The target was a bacterial metal-sensing transcriptional repressor.

Target sequence: MRGYYEDKDEVLSRLRRIEGQTRGLQRMVENDEYCIDILTQITAASNALKKVAVSLLDDHIRHCVVEQTEKDKDMVREATAAIGRLIKA

Starting minibinder sequence: SKLTPEERRQKNYLGLLLKLTIARVVIESPPGESIEKKKEFFVKLAEKRLNKKGLKAFKKEKKRHEKIAEKAFKEPNAGEDFDDEEYVKALQ

The two are predicted to dock like this:
């Protein structure tokens, strides 16, 4: 388990809202809505997920610094890769 | 190099925090936001989140960090290879 849960209820609330966004996307497809409008909503949901990911990484990095774990080389590598994926996604 | 293990950890933390700050600006900026405003936002967020030691280190290398951020702001997500504004409008 990684020590990064500082505000679990807030993260879950944001994820629930994103779940609602994806259910809305399903309805847009079912109703044959304009594809560009669907793409716009997909982008919005993707960005919402990225914001959650940034918050989780921020908490994780703060926790690792406070605990001063001997595995900081692994933490740096993992966090760097995760940040890179967020920027490129 | 001459860095102690503690100094190396602090340098790595600063680098990670600044890299995460770049990502936050990329993700949270409005579409079409100017590079200059993104750089301002980057500096503001970095200065807000850094402790005294990190802020001193950031200011010592500020121009370098701004150039790294600017490069990232000019090269958006790889997933936008076909999503220019004109192409999207043509599909409407």
């Amino acid at each position: 388990m990684r020590g990064y849960y500082e505000d679990k209820d807030e993260v879950l609330s944001r994820l629930r809202r994103i779940e609602g966004q994806t259910r809305g996307l399903q309805r847009m497809v079912e109703n044959d809505e304009y594809c560009i409008d669907i793409l716009t909503q997909i982008t919005a949901a993707s960005n919402a997920l990225k914001k959650v990911a940034v918050s989780l990484l921020d908490d994780h990095i703060r926790h690792c610094v406070v605990e001063q774990t001997e595995k900081d080389k692994d933490m740096v590598r993992e966090a760097t890769a995760a940040i890179g994926r967020l920027i490129k996604a | 190099s001459k860095l102690t293990p503690e100094e190396r950890r602090q340098k790595n933390y600063l680098g990670l925090l600044l890299k995460l700050t770049i990502a936050r600006v990329v993700i949270e900026s409005p579409p079409g936001e100017s590079i200059e405003k993104k750089k301002e936002f980057f500096v503001k967020l970095a200065e807000k989140r850094l402790n005294k030691k990190g802020l001193k280190a950031f200011k010592k290398e500020k121009k370098r960090h701004e150039k790294i951020a600017e490069k990232a702001f000019k090269e958006p997500n790889a997933g936008e290879d076909f999503d220019d504004e004109e192409y999207v409008k043509a599909l409407q």

All structures and changes in binding described here were predicted by a computational model, and none was measured.

## Candidate 1: D84->A

The change D84->A, in the binder's fourth helix, ranked about level with the starting design, which remained the running best. It removed a negative charge, but neither version could be placed reliably on the target, so no contacts were available to explain the result.

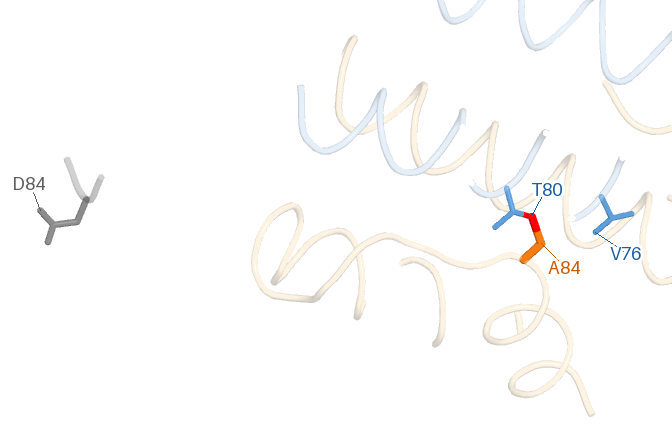
D84->A near target V76 and T80, with the old binder laid onto the new pose, the old side chain in gray, the new one in orange and target residues in blue. These views use one predicted model apiece and draw its polar contacts as dashes; the text follows the consensus of the predictions, so the two can differ.

## Candidate 2: N77->D

N77->D, in a binder loop, left predicted binding essentially unchanged and was not kept. The new aspartate formed no consistent contact with the target, which suggested that its charge had no partner there.

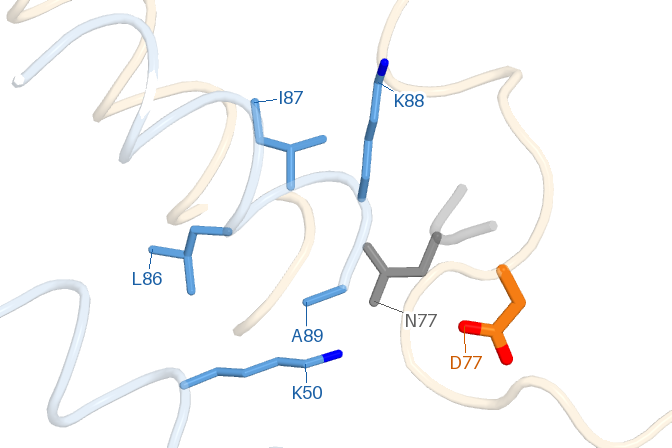
The binder change N77->D, shown with target K50, L86, I87, K88 and A89.

## Candidate 3: I22->V

Shortening a side chain in the binder's first helix with I22->V was computed to be neutral, and the starting design stayed in place. The binding mode was uncertain with either of these similar, branched hydrophobic residues.

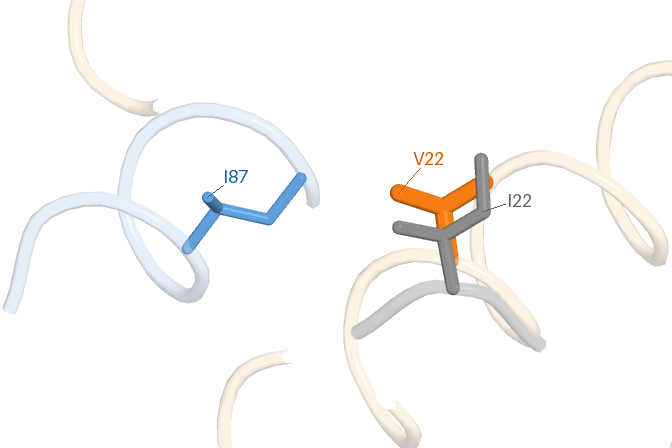
The binder change I22->V beside target I87.

## Candidate 4: R9->A

With R9->A, also in the first helix, the binder ranked about the same, and arginine was retained. Removing the long, positively charged side chain left the position of the binder on the target as unclear as before.

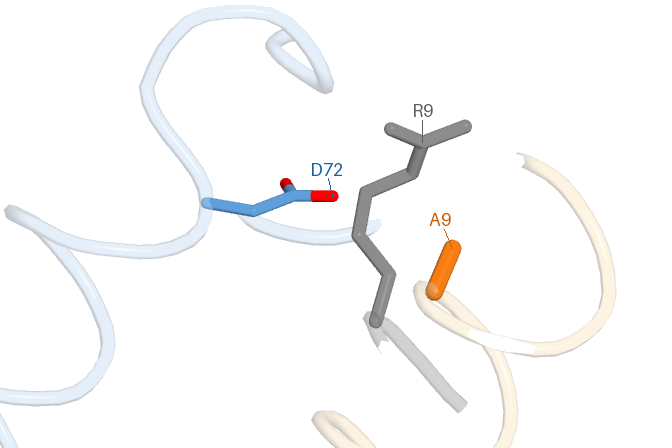
The binder change R9->A, shown with target D72.

## Candidate 5: A23->M and N77->S

Combining A23->M in the binder's first helix with N77->S in a loop was predicted to weaken binding, and both were dropped. One change added hydrophobic bulk and the other shortened a polar residue. Without a dependable model of the complex, the loss could not be traced to either.

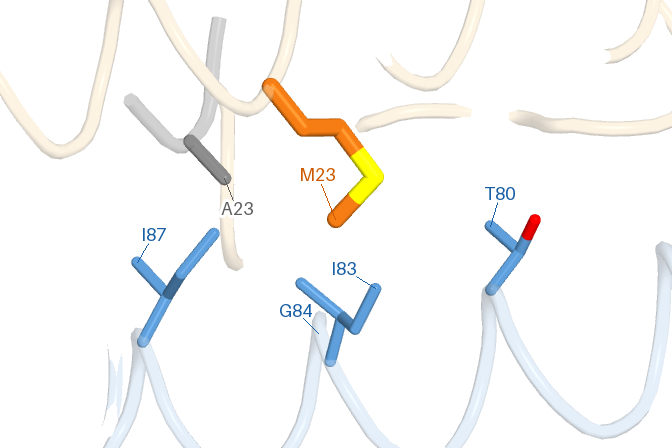
The binder change A23->M with target T80, I83, G84 and I87.

## Candidate 6: L20->K and Q92->I

The candidate carrying L20->K in the first helix and Q92->I at the binder's C terminus ranked lower and was set aside. Neither it nor the running best had a well-defined binding mode. Replacing a hydrophobic side chain with a charged one may have been costly, although the terminal change could also have contributed.

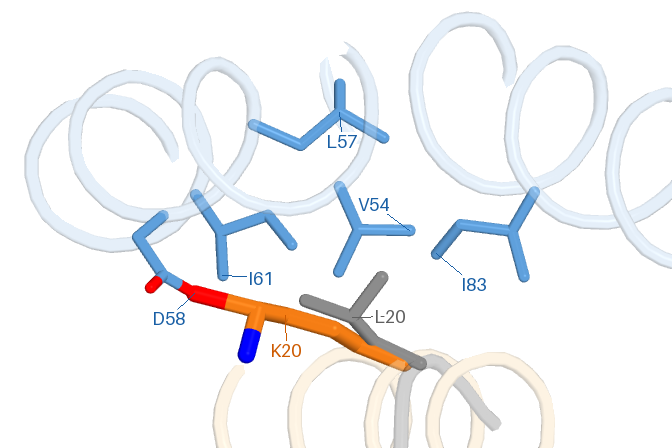
The binder change L20->K with target V54, L57, D58, I61 and I83.

## Candidate 7: R9->N and L20->R

Together, R9->N and L20->R in the binder's first helix were computed to be unfavorable and were not carried forward. The binder's placement was again unresolved. Like the preceding candidate, this one put a positive charge at position 20, hinting at a preference for a nonpolar residue there, but neither candidate tested that change alone.

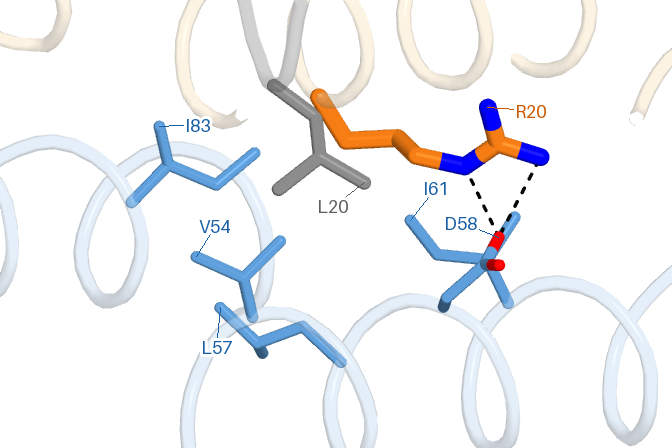
The binder change L20->R with target V54, L57, D58, I61 and I83.

## Candidate 8: I27->M

I27->M, in the binder's first helix, was predicted to destabilize the complex, so isoleucine stayed. Methionine is also hydrophobic but longer and more flexible. Side-chain shape may therefore have mattered, though neither structure was certain enough to show how.

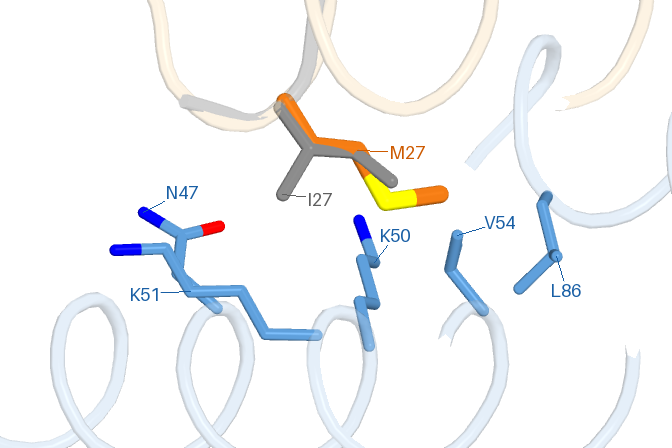
The binder change I27->M, shown with target N47, K50, K51, V54 and L86.

## Candidate 9: L91->A

The ranking hardly moved with L91->A in the binder's fourth helix, and the change was not adopted. The original leucine had no reliable placement, and the alanine only grazed target V76, consistent with a minor role at the edge of the interface.

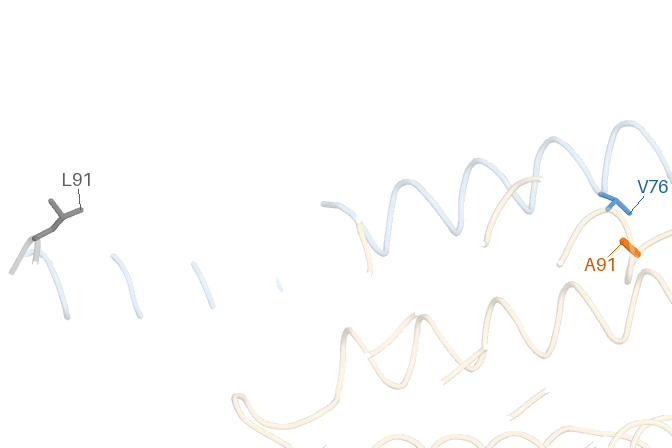
L91->A beside target V76, with the old binder superposed on the new pose.

## Candidate 10: A78->K

Adding a positive charge to a binder loop through A78->K had no clear effect on predicted binding. The arrangement of the two proteins remained uncertain, so no partner could be assigned to the lysine. The starting design continued as the running best.

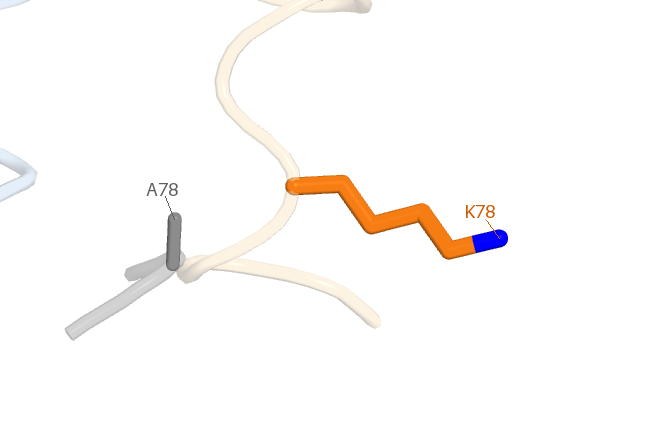
A78->K, with the old binder superposed on the new pose and no target residue near enough to be drawn.

## Candidate 11: V88->I

V88->I, in the binder's fourth helix, was computed to be neither favorable nor unfavorable, and valine was kept. The small increase in hydrophobic bulk did not resolve how the binder sat on the target.

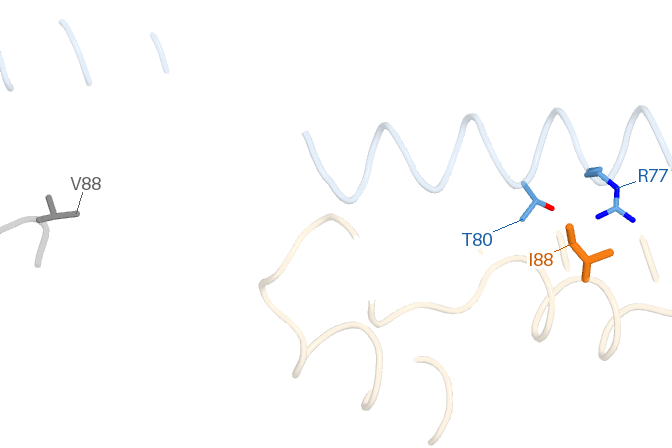
V88->I near target R77 and T80, with the old binder overlaid on the new pose.

## Candidate 12: L17->S

With L17->S in the binder's first helix, the modelled interface improved, and this candidate became the running best. The leucine version had no reliable placement, whereas the serine could be located in glancing contact with target I61. So slight a contact was unlikely to account for the gain. More plausibly, the smaller side chain left room for the helix to settle against the target.

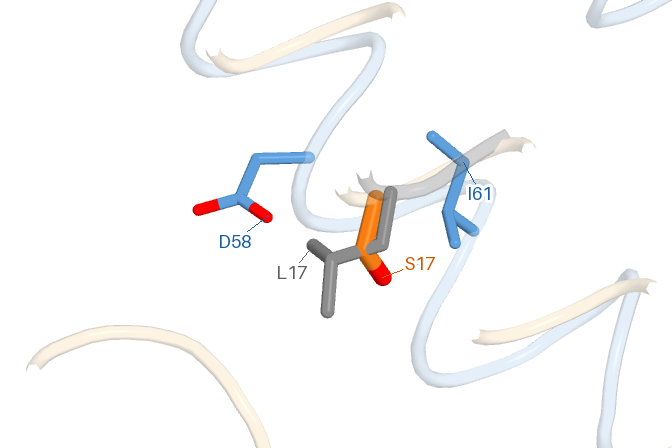
The binder change L17->S beside target D58 and I61.

## Candidate 13: R24->Q

R24->Q, in the first helix of the binder carrying S17, ranked far higher and was carried forward. The arginine had only brushed target V54 and D58, while the glutamine rested against V54. Elsewhere, binder E28 came into contact with target K51, and binder R49 no longer held its positive charge close to that of target R62.

A shorter, neutral side chain probably fitted better over target V54 and removed a positive charge from the vicinity of K51. The more distant differences suggested that the binder as a whole had adjusted its fit.

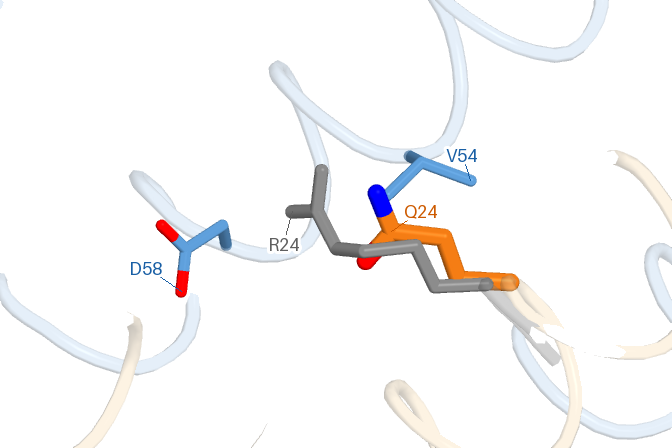
The binder change R24->Q beside target V54 and D58.

## Candidate 14: K19->R and A23->L

When K19->R and A23->L were made together in the binder's first helix, the modelled interface deteriorated, and neither was kept. Binder K19 had lain against target T80 and I83, but the arginine retained only I83. The leucine at position 23 kept alanine's contact with target I87 and also reached L86, while binder I27 lost its own contact with L86. The larger residue may thus have displaced a neighbor, although the effects of the two changes could not be separated.

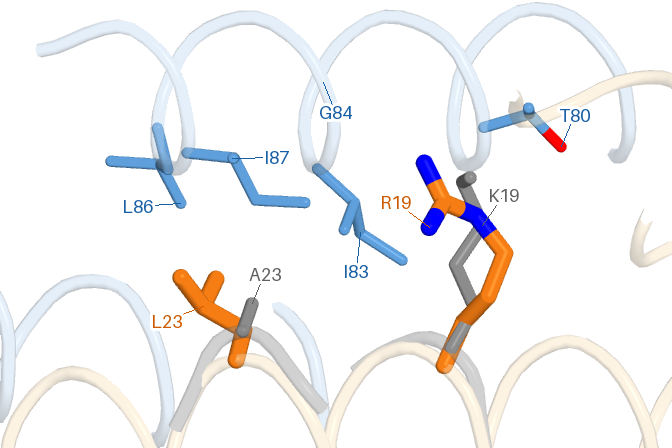
The binder changes A23->L and K19->R with target T80, I83, G84, L86 and I87.

## Candidate 15: S17->I

The first-helix change S17->I was predicted to weaken binding, so the running best kept its serine. Isoleucine made fuller contact with target I61, and binder Y13 gained a hydrogen bond to target R62. However, the like charges of binder R49 and target R62 also came close again.

Both leucine and isoleucine ranked below serine at this position. Bulk here therefore appeared to disturb the wider fit by more than the added local packing could repay.

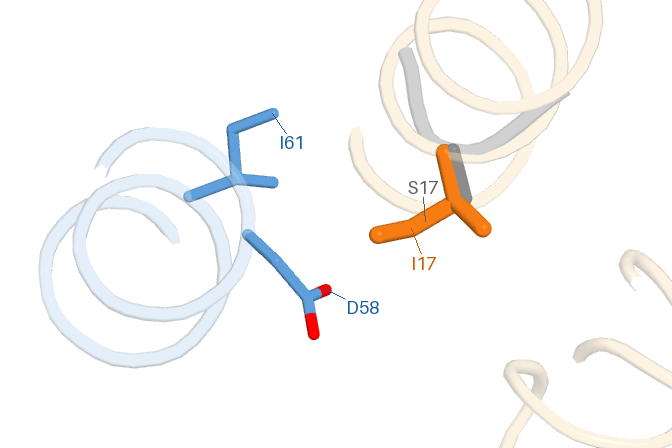
The binder change S17->I beside target D58 and I61.

## Candidate 16: K19->L and D84->A

Pairing K19->L in the binder's first helix with D84->A in its fourth was predicted to stabilize the complex, and both entered the running best. Leucine preserved lysine's contacts with target T80 and I83. The aspartate had made no lasting contact, whereas the alanine sat against T80. Binder V88 also reached T80, and binder R9 gained contact with target E67.

Removing both charges plausibly let the two helices close around T80 at a lower cost in lost hydration. D84->A alone had been neutral, but in the poorly defined starting complex, so that result did not establish which change mattered here.

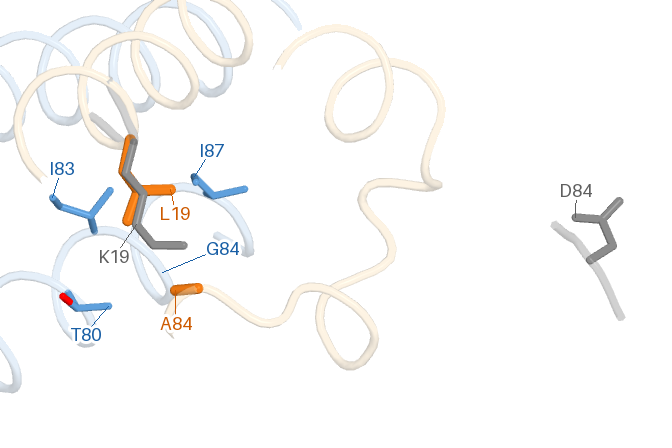
The binder changes K19->L and D84->A with target T80, I83, G84 and I87.

## Candidate 17: N12->L

N12->L, in the binder's first helix, was computed to be unfavorable and was discarded. Both side chains lay against target V76, so the more hydrophobic one gained no new partner. Meanwhile, binder R9 lost contact with target E67, and binder A84 with target T80. The bulkier leucine may have shifted the binder enough to loosen those parts of the interface.

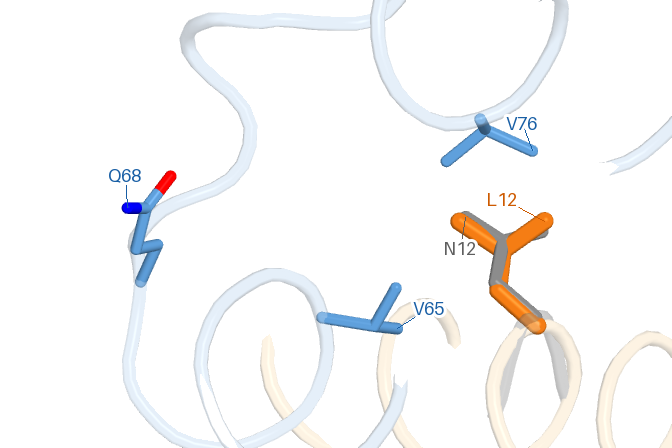
The binder change N12->L with target V65, Q68 and V76.

## Candidate 18: L19->I

Exchanging isomers in the first helix with L19->I gave a binder that ranked lower, and leucine was retained. Leucine had spanned target T80 and I83, but isoleucine met only I83, and the contact between binder R9 and target E67 also disappeared. Since the two residues are similarly hydrophobic, the likely cause was shape: isoleucine branches closer to the backbone and distributes its bulk differently.

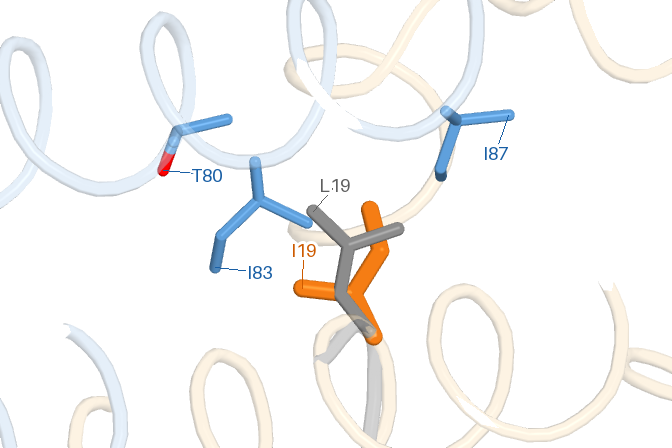
The binder change L19->I with target T80, I83 and I87.

## Candidate 19: Q24->F

After Q24->F in the binder's first helix, the modelled interface deteriorated sharply, and the change was rejected. Glutamine had rested against target V54, but with phenylalanine the binder could no longer be positioned with confidence. The rigid ring may have been too large for the site. Arginine had also ranked far below glutamine, consistent with limited room there.

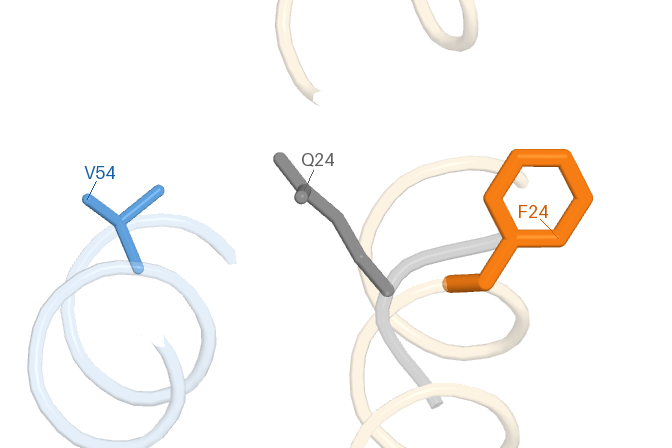
The binder change Q24->F beside target V54.

## Overall result

Candidate 16 was the best of the series and ranked far higher than the starting design. It carried L17->S, K19->L, R24->Q and D84->A, and its interface was predicted with confidence.

Final minibinder sequence: SKLTPEERRQKNYLGLSLLLTIAQVVIESPPGESIEKKKEFFVKLAEKRLNKKGLKAFKKEKKRHEKIAEKAFKEPNAGEDFDAEEYVKALQ

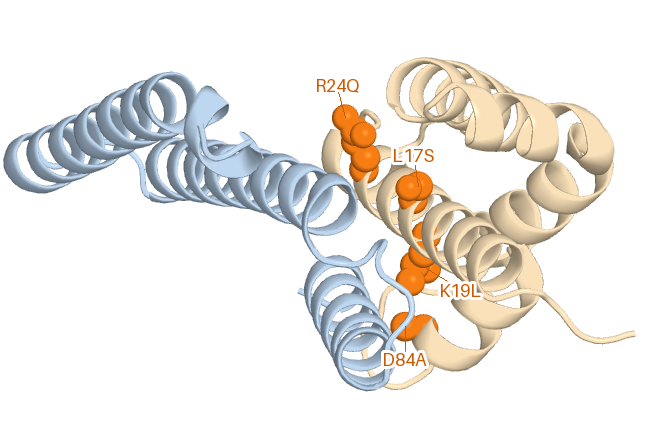
The whole final complex, with the target in pale blue, the binder in pale orange and the side chains that differ from the start as orange spheres.

## What the predictions favored

The predictions favored a binder that laid its first helix along a largely hydrophobic, helical face of the target. At the center, binder L16 contacted target I61, V65, V76, A79 and T80, while binder L20 contacted target V54, L57, D58, I61 and I83. L16 was never varied, so its importance was inferred from the structure alone. Further along, binder A23 met target I87, and binder I27 met target K50 and L86.

Polar interactions bordered this core. Binder R9 formed a hydrogen bond to the backbone of target V66, and binder R49 formed a salt bridge with target D58. Binder F82 lay against target I87 and K88, with a backbone hydrogen bond to the latter.

The preferred binder side chains were a small serine at position 17, a neutral, medium-sized glutamine at 24, and a leucine at 19 that reached both T80 and I83 of the target, accompanied by nonpolar A84 and V88 from the binder's fourth helix. The predictions argued against larger hydrophobic residues at binder positions 12, 17 and 24, arginine at 24, isoleucine at 19 and methionine at 27. Positive charge at 20 and extra bulk at 23 also appeared best avoided, although that evidence came only from paired changes. Overall, the model favored side chains that fitted this surface closely while keeping the charges of binder R49 and target R62 apart, and added hydrophobicity alone was not enough.